# Side-chain swaps in an antibody Fv modelled against ribosomal protein uL22

The target is large ribosomal subunit protein uL22 from Mycoplasma mobile, possibly just one domain of it: MESRATVKVQRISARKARLVADLIRYKSANDALSILYNTNKKASALFIKLLNSAVANAINNHGMNNEKLVVEKVLVNEGPTLKRFQPRSQGRAYSIFKRTSHLEIVLKEK

The starting binder is an antibody Fv with VH and VL chains: VH: DVQLQESGPSLVKPSQTLSLTCSVTGDSISSRAWSWIRKFPGNRLEYMGYVNSSGNAVYNPSLKSRISITRDTSKNQYYLDLNSVTTEDTATYYCANYAQAYWGQGTLVTVSA VL: DIVLTQSPATLSVTPGNSVSLSCRASQSLQFLVHWYQQKSHESPRLLIKFTDTLASGIPSRFSGSGSGTDFTLSINSVETEDFGMYFCQQVFTQNRTFGGGTKLEIK

Here is the predicted structure of the unmutated complex.
Amino acid sequence: MESRATVKVQRISARKARLVADLIRYKSANDALSILYNTNKKASALFIKLLNSAVANAINNHGMNNEKLVVEKVLVNEGPTLKRFQPRSQGRAYSIFKRTSHLEIVLKEK
Amino acid sequence: DVQLQESGPSLVKPSQTLSLTCSVTGDSISSRAWSWIRKFPGNRLEYMGYVNSSGNAVYNPSLKSRISITRDTSKNQYYLDLNSVTTEDTATYYCANYAQAYWGQGTLVTVSA
Amino acid sequence: DIVLTQSPATLSVTPGNSVSLSCRASQSLQFLVHWYQQKSHESPRLLIKFTDTLASGIPSRFSGSGSGTDFTLSINSVETEDFGMYFCQQVFTQNRTFGGGTKLEIK
Repeated sequence: MESRATVKVQRISARKARLVADLIRYKSANDALSILYNTNKKASALFIKLLNSAVANAINNHGMNNEKLVVEKVLVNEGPTLKRFQPRSQGRAYSIFKRTSHLEIVLKEK
Repeated sequence: DVQLQESGPSLVKPSQTLSLTCSVTGDSISSRAWSWIRKFPGNRLEYMGYVNSSGNAVYNPSLKSRISITRDTSKNQYYLDLNSVTTEDTATYYCANYAQAYWGQGTLVTVSA
Repeated sequence: DIVLTQSPATLSVTPGNSVSLSCRASQSLQFLVHWYQQKSHESPRLLIKFTDTLASGIPSRFSGSGSGTDFTLSINSVETEDFGMYFCQQVFTQNRTFGGGTKLEIK
């Protein structure tokens, strides 16, 4: 029995997100949360929110034991690159590309 | 949409088994977890236990020797059996989904000689 | 076992005023606390799930906050329909213990 949570089009590069994802993969949900709170990265806040959503889904829908939840998967996939134009004093605009990522956590009861 | 309704006796003698049924409409009981909760005189709530989506039950440790929670997915019902009751088991019994967003109306069960 | 201590046991308030109800846990529950309202002769009504998420159909004057061991239910501008019992519940363990309740009554 698995519980999952997904968010799409988050303003973080997949490379940066994967660094944090690697820290929590295969940890208990409680240990993963502790790791994230002690990790000072932009991706940590995103994964805290996502992990809490996955835990709530596990408890709310299936009556899983919170103390037995393990992070089975942490998936980071590249999302669309957002294009923006920014005016400059030289009378020209140029493109700014903002990378995004899709993040997913899968929990399993051990 | 989801509705729960308790049914069973309102009076049970000491040492007998209290048996209640929760009938669920608007959702399949096989896909979710389902709970029994009771309220004693004096406004104290006690979580009794639940049956999860796999059909396994988890019980309040204070009741574990006397309680059974089961289900019948073909009838879309789940059940409470509480053995060896005493007057201290007099309470209003509620069924509820595990998220506790949907509750039955409750049924008062009095344990009296 | 986890103990939830609700305070005060009784809170008298004039309608229109705001109140906060406390729930303290004997160990960290992270964010895994629910809040319920129960009026006389009614079933409990889920108000707040997972510390701060308003349940469906609940007025926005209700809110929840806290983490770890200290949790608060706040009611902004209490209405006469809000009087009754309020319970917190931990959902951190499978035992899902309730607090002893706070009675909110008219002053």

All structures and binding effects described here come from prediction, not from laboratory tests. Numbering runs sequentially along each chain rather than following an antibody scheme. Binder residues carry the prefix VH or VL, and all others belong to the target.

## The site

The Fv sits on a helical stretch from Asn52 to His62, the following loop from Gly63 to Asn65, and nearby helical residues including Asn30, Leu33 and Asn66. The surface mixes asparagine amides with nonpolar side chains.

VL Phe31, VL Leu32 and VL Phe50 cover the nonpolar patch of Val55, Ala56 and Ile59. VH Tyr98 and VH Ala99 lie against Ile59 and Asn60, respectively. Hydrogen bonds link VH Tyr50 to the Gly63 backbone, VL Gln30 to Asn30, and VL Gln94 to Asn65.

Each mutant is made from, and compared with, the best design so far, called the template.

## VH S31N + VL F92I

VH Ser31 in CDR-H1 grazes Asn61, while VL Phe92 in CDR-L3 lightly touches Asn30, Asn66 and Glu67. The pair of swaps is predicted to diminish binding sharply. No reliable pose emerges, and such faint original contacts explain neither the loss nor which swap causes it.

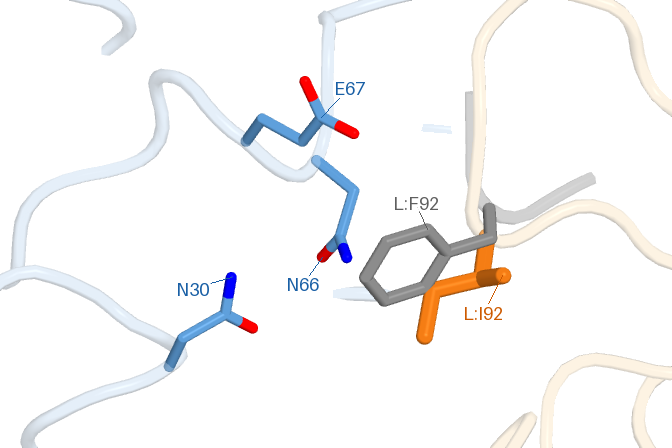
VL F92I beside target Asn30, Asn66 and Glu67, with the old side chain gray, the new one orange and target residues blue, as in all close-ups. Each close-up shows one of several predicted models, with close polar atoms joined by dashes; only those that persist from model to model count as bonds in the text.

## VL F31G

The ring of VL Phe31 in CDR-L1 rests on Asn52 and Val55. Replacing it with glycine is predicted to destabilize the complex severely, and the Fv cannot be placed with confidence. Glycine removes the side chain and loosens the backbone, so the likely cost is lost cover over the helix.

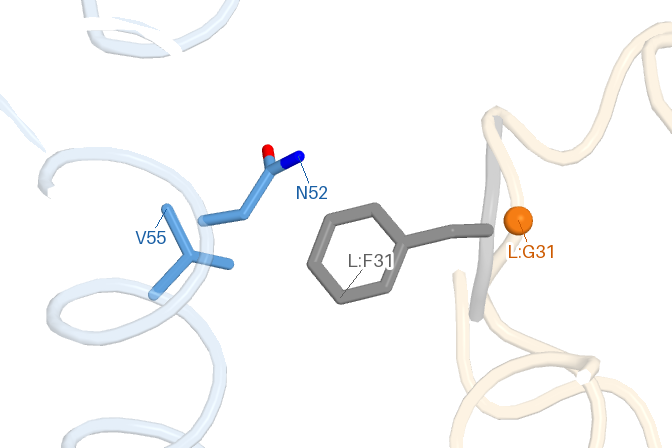
VL F31G laid onto the template's pose, with target Asn52 and Val55.

## VH A33V

VH Ala33 in CDR-H1 only just reaches Gly63. With valine here, predicted binding is essentially unchanged. The larger side chain packs against His62 and Gly63, suggesting that there is room but little reward for filling it. The template keeps alanine.

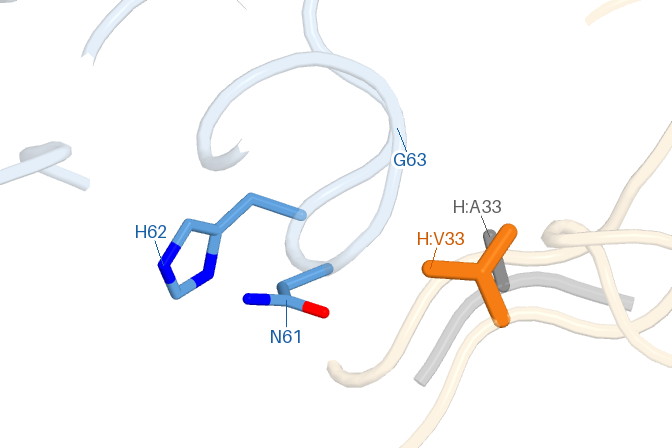
VH A33V near target Asn61, His62 and Gly63.

## VL F31Q

This swap puts a flexible amide in place of the ring that lies on Asn52 and Val55. It is predicted to diminish binding greatly, again leaving no dependable pose. Glutamine could in principle pair with an asparagine, but it probably cannot replace a broad nonpolar face against Val55.

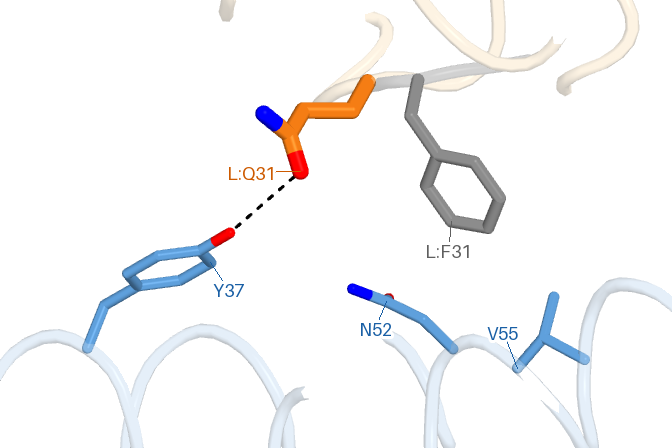
VL F31Q with target Tyr37, Asn52 and Val55.

## VH R32G + VH S53Y

VH Arg32 in CDR-H1 brushes Asn61, and VH Ser53 in CDR-H2 brushes Met1 and His62. Together the swaps are predicted to destabilize the complex badly. The pose is too uncertain to read. Glycine might loosen its loop, or tyrosine might crowd the target, but neither is tested alone.

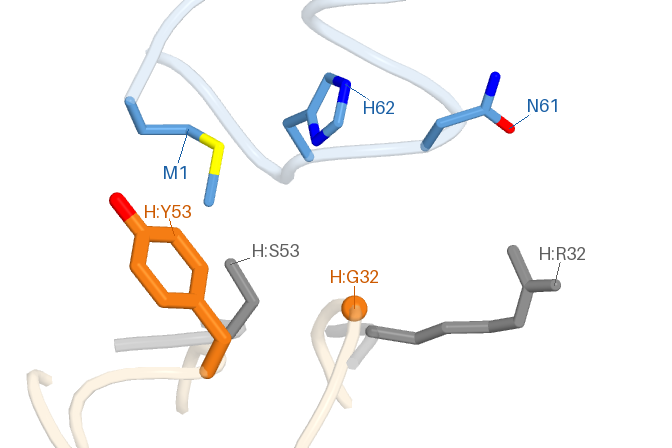
VH R32G + VH S53Y near target Met1, Asn61 and His62.

## VL L32M

VL Leu32 in CDR-L1 nestles against Val55, Ile59 and Asn66. Methionine is predicted to diminish binding steeply, with no trustworthy placement of the Fv. Both residues are hydrophobic, so shape may be the issue: branched leucine could fit this spot more snugly than a longer, floppier chain.

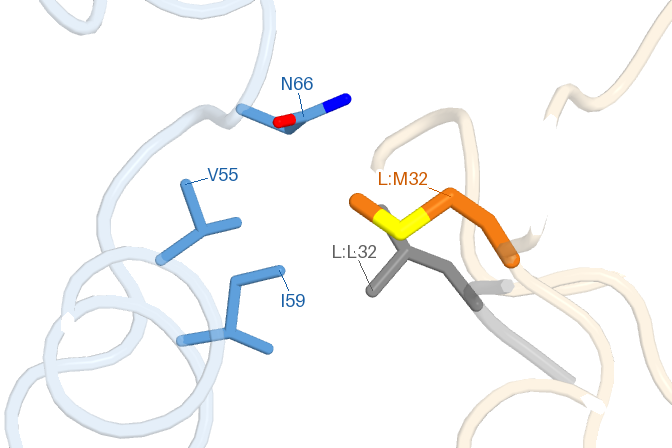
VL L32M with target Val55, Ile59 and Asn66.

## VH Y98H

VH Tyr98 in CDR-H3 leans on Ile59 and Gly63. Histidine is predicted to boost binding greatly, and this mutant becomes the template.

VH His98 forms a hydrogen bond to the Ile59 backbone and packs on Asn60. Further hydrogen bonds appear from the VL Phe92 backbone to Asn66 and from VL Arg96 to Asn60. The smaller ring probably places a donor near an exposed carbonyl at the helix end, while letting VL settle into a better fit.

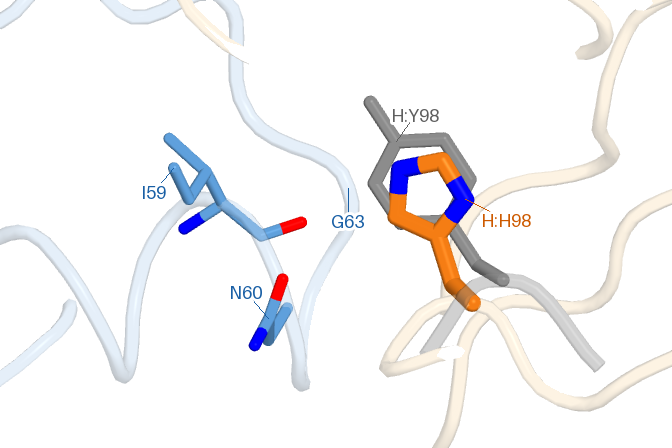
VH Y98H with target Ile59, Asn60 and Gly63.

## VL Q94Y

VL Gln94 in CDR-L3 both hydrogen-bonds to Asn65 and packs against it. Tyrosine is predicted to destabilize the complex, so glutamine stays. The ring merely skims Asn65 and Glu67, presumably because it is too rigid to follow the loop as a flexible amide can.

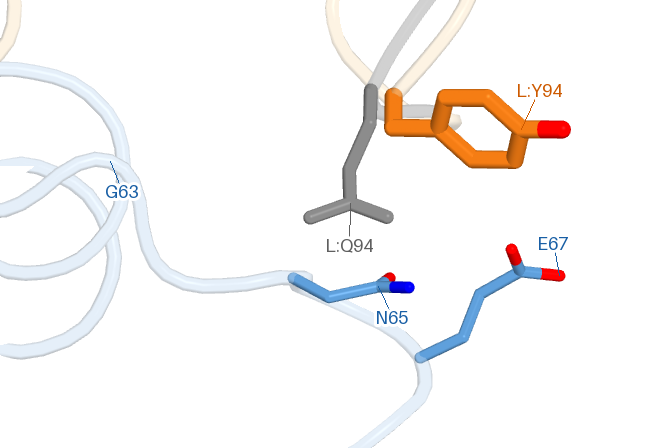
VL Q94Y near target Gly63, Asn65 and Glu67.

## VH R32K + VH A33L

In the template, VH Arg32 grazes Asn61, and VH Ala33 lies in loose contact with Asn61, His62 and Gly63. This mutant is predicted to stabilize the complex, and both swaps carry forward.

VH Lys32 has no lasting target contact, and VH Leu33 touches the same residues as alanine, just as lightly. Elsewhere, VL Leu32 regains its packing on Val55 and Asn66, while the hydrogen bonds from VL Gln94 to Asn65 and VL Arg96 to Asn60 disappear. The benefit may be indirect, and neither swap can be credited alone.

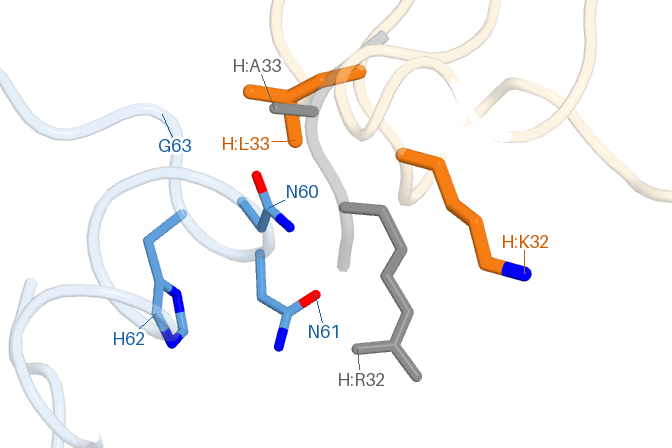
VH R32K + VH A33L near target Asn60, Asn61, His62 and Gly63.

## VH H98G + VL F31M

VH His98 bonds to the Ile59 backbone and rests on Asn60, while VL Phe31 covers Asn52 and Val55. Exchanging both rings is predicted to diminish binding, and the template stands.

VH Gly98 scarcely reaches Asn60, and VL Met31 holds no steady contact. The Fv shifts, bringing VL Val91 onto Ile59 and VL Phe92 onto Asn66 and Glu67. Meanwhile VL Gln30 leaves Leu33, and VL Phe50 leaves Ile59 and Asn60. The new packing apparently fails to repay these losses, though each swap's share is unknown.

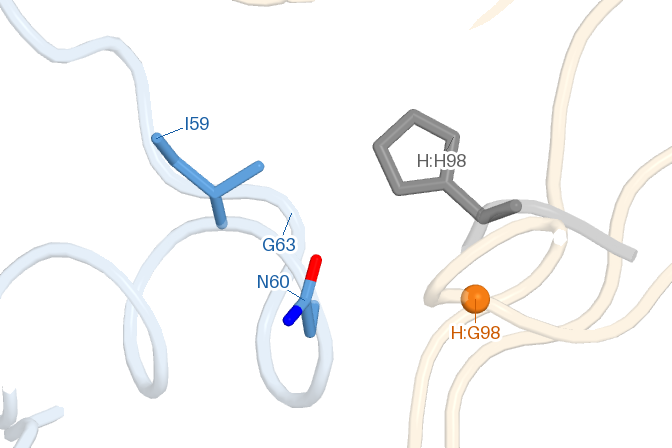
VH H98G with target Ile59, Asn60 and Gly63.

## VL F92Y

VL Phe92 hydrogen-bonds to Asn66 through its backbone. Adding a hydroxyl to its ring leaves predicted binding about level, and phenylalanine is retained.

VL Tyr92 keeps the backbone bond, adds a hydrogen bond to Asn30 and packs on Glu67, while VH Leu33 settles against His62. The new bond may do little more than replace bonds to water.

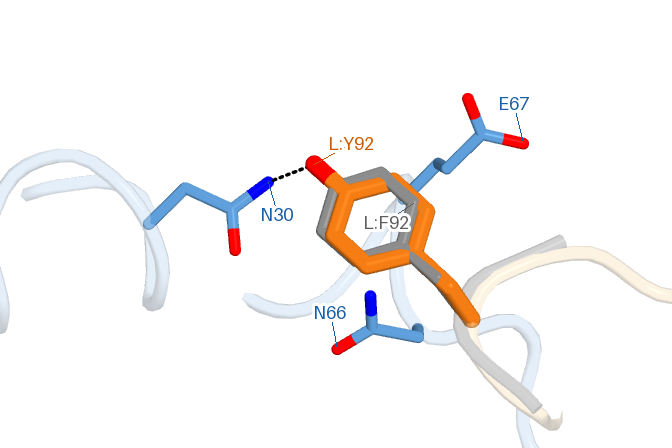
VL F92Y with target Asn30, Asn66 and Glu67.

## VL F31P + VL T93V

VL Phe31 lies on Asn52 and Val55, whereas VL Thr93 in CDR-L3 hardly meets Glu67. The combination is predicted to destabilize the complex and is not kept.

VL Val93 packs on Glu67, but VL Pro31 only skims Leu33, Tyr37 and Asn52. VL Gln30 loses its hydrogen bond to Asn30, and VL Leu32 slips off Asn66. Proline may disturb CDR-L1, which fits the other losses at this position, although the valine's effect is not isolated.

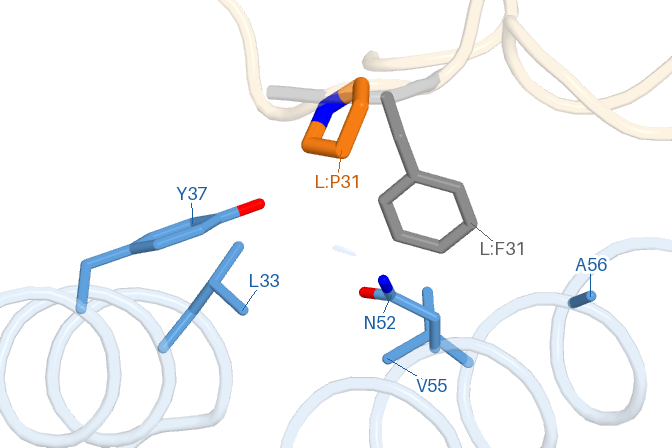
VL F31P with target Leu33, Tyr37, Asn52, Val55 and Ala56.

## VH L33I

VH Leu33 sits lightly against Asn61, His62 and Gly63. Its isomer isoleucine makes no appreciable difference to predicted binding, so leucine remains. VH Ile33 packs on His62, but as with valine earlier, closer contact here seems to add little.

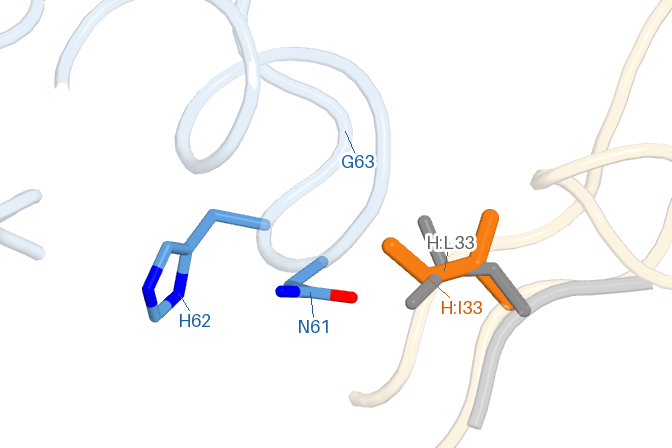
VH L33I near target Asn61, His62 and Gly63.

## VH Y50S

VH Tyr50 in CDR-H2 packs on Gly63 and hydrogen-bonds to its backbone. Serine is predicted to diminish binding drastically.

VH Ser50 makes no stable target contact, and the pose moves. VH Leu33 now meets Gly63, VH Ser53 bonds to His62, and VL Val91 meets Ile59. However, the hydrogen bonds from VH His98 to Ile59 and VL Phe92 to Asn66 break, and VL Phe50 comes off Ile59. Serine keeps a hydroxyl but evidently lacks the reach to deliver it to the loop.

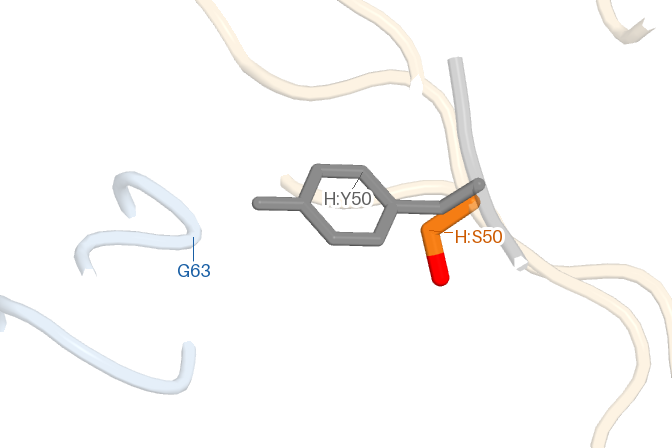
VH Y50S with target Gly63.

## VL F50L

VL Phe50 in CDR-L2 spans Ala56, Ile59 and Asn60. A large drop in stability is predicted for the complex with leucine here.

VL Leu50 reaches only Ala56. Although VH Leu33 gains packing on His62, VL Leu32 loses Val55 and the VL Phe92 backbone loses its bond to Asn66. A ring is probably needed to bridge successive helical turns and hold the rest of VL in register.

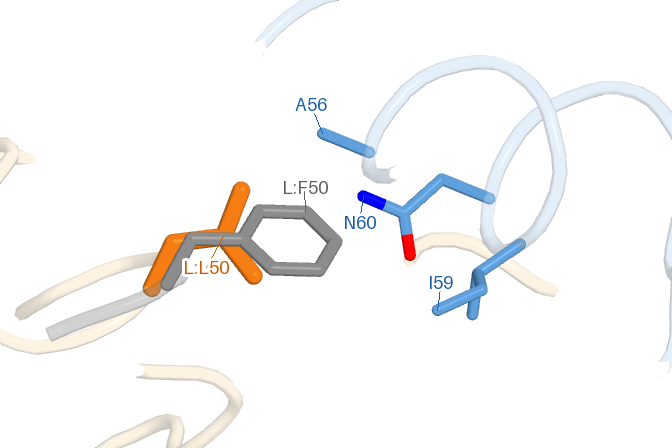
VL F50L with target Ala56, Ile59 and Asn60.

## VH L33Y + VL F50D

VH Leu33 grazes Asn61, His62 and Gly63, and VL Phe50 covers Ala56, Ile59 and Asn60. These swaps are predicted to destabilize the complex profoundly, and no convincing pose results. Aspartate would put a charge on a largely nonpolar patch where even leucine falls short. Tyrosine may also crowd the loop, but its effect cannot be separated.

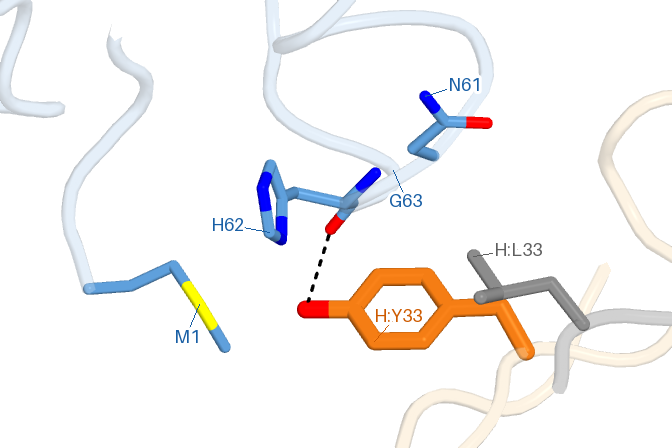
VH L33Y near target Met1, Asn61, His62 and Gly63.

## VL Q30T

VL Gln30 in CDR-L1 hydrogen-bonds to Asn30 and packs on the target's Leu33. Threonine is predicted to boost binding, making this mutant the new template.

VL Thr30 gives up the hydrogen bond but keeps the packing, and VH Leu33 comes to rest on His62. That contact also appears in mutants that bring no gain, so it is an unlikely explanation alone. A short, branched side chain may simply cost less to immobilize than glutamine.

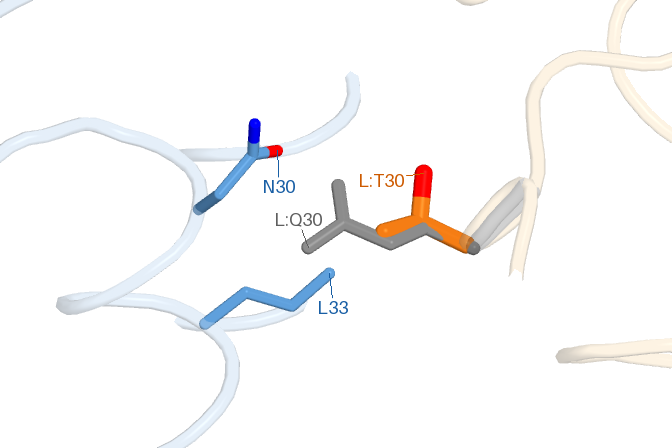
VL Q30T with target Asn30 and Leu33.

## The resulting design

The best design carries VH R32K + VH A33L + VH Y98H + VL Q30T. Its interface is modelled with confidence, and it is predicted to bind far better than the starting Fv.

Its sequence is: VH: DVQLQESGPSLVKPSQTLSLTCSVTGDSISSKLWSWIRKFPGNRLEYMGYVNSSGNAVYNPSLKSRISITRDTSKNQYYLDLNSVTTEDTATYYCANHAQAYWGQGTLVTVSA VL: DIVLTQSPATLSVTPGNSVSLSCRASQSLTFLVHWYQQKSHESPRLLIKFTDTLASGIPSRFSGSGSGTDFTLSINSVETEDFGMYFCQQVFTQNRTFGGGTKLEIK

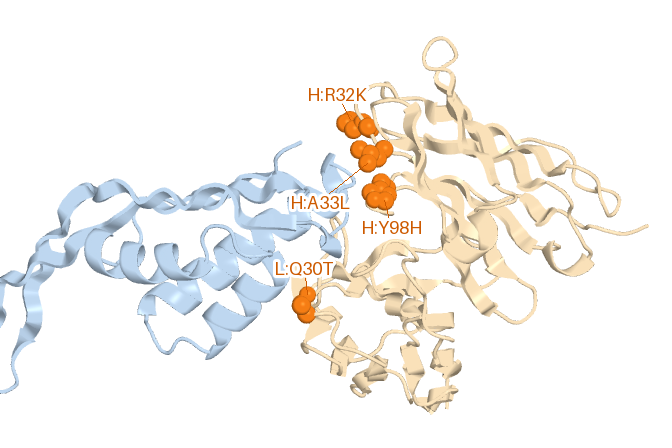
The whole final complex, with the target pale blue, the binder pale orange and side chains that differ from the start as orange spheres.

## What this target wants from a binder

The predictions favor closely fitted nonpolar cover along the helix: aromatic rings at VL Phe31 over Asn52 and Val55 and at VL Phe50 over Ala56 and Asn60, with branched VL Leu32 against Val55, Ile59 and Asn66. At the helix end and loop, they favor rings that hydrogen-bond to the target's backbone, namely VH His98 to Ile59 and VH Tyr50 to Gly63.

Around this core, the models prefer compact VL Thr30 on the target's Leu33 and flexible VL Gln94 beside Asn65. VL position 92 accepts phenylalanine or tyrosine, both keeping the backbone bond to Asn66, and VH position 33 tolerates several aliphatic side chains. Extra contacts at these two positions bring no clear predicted gain by themselves.

The changes to avoid, on these predictions, are removing the rings at VL Phe31, VL Phe50 or VH Tyr50, trading VL Leu32 for methionine, and placing tyrosine at VL position 94. Even a swap that preserves hydrophobicity or a hydroxyl can be costly when it gives up the shape and reach that this site appears to need.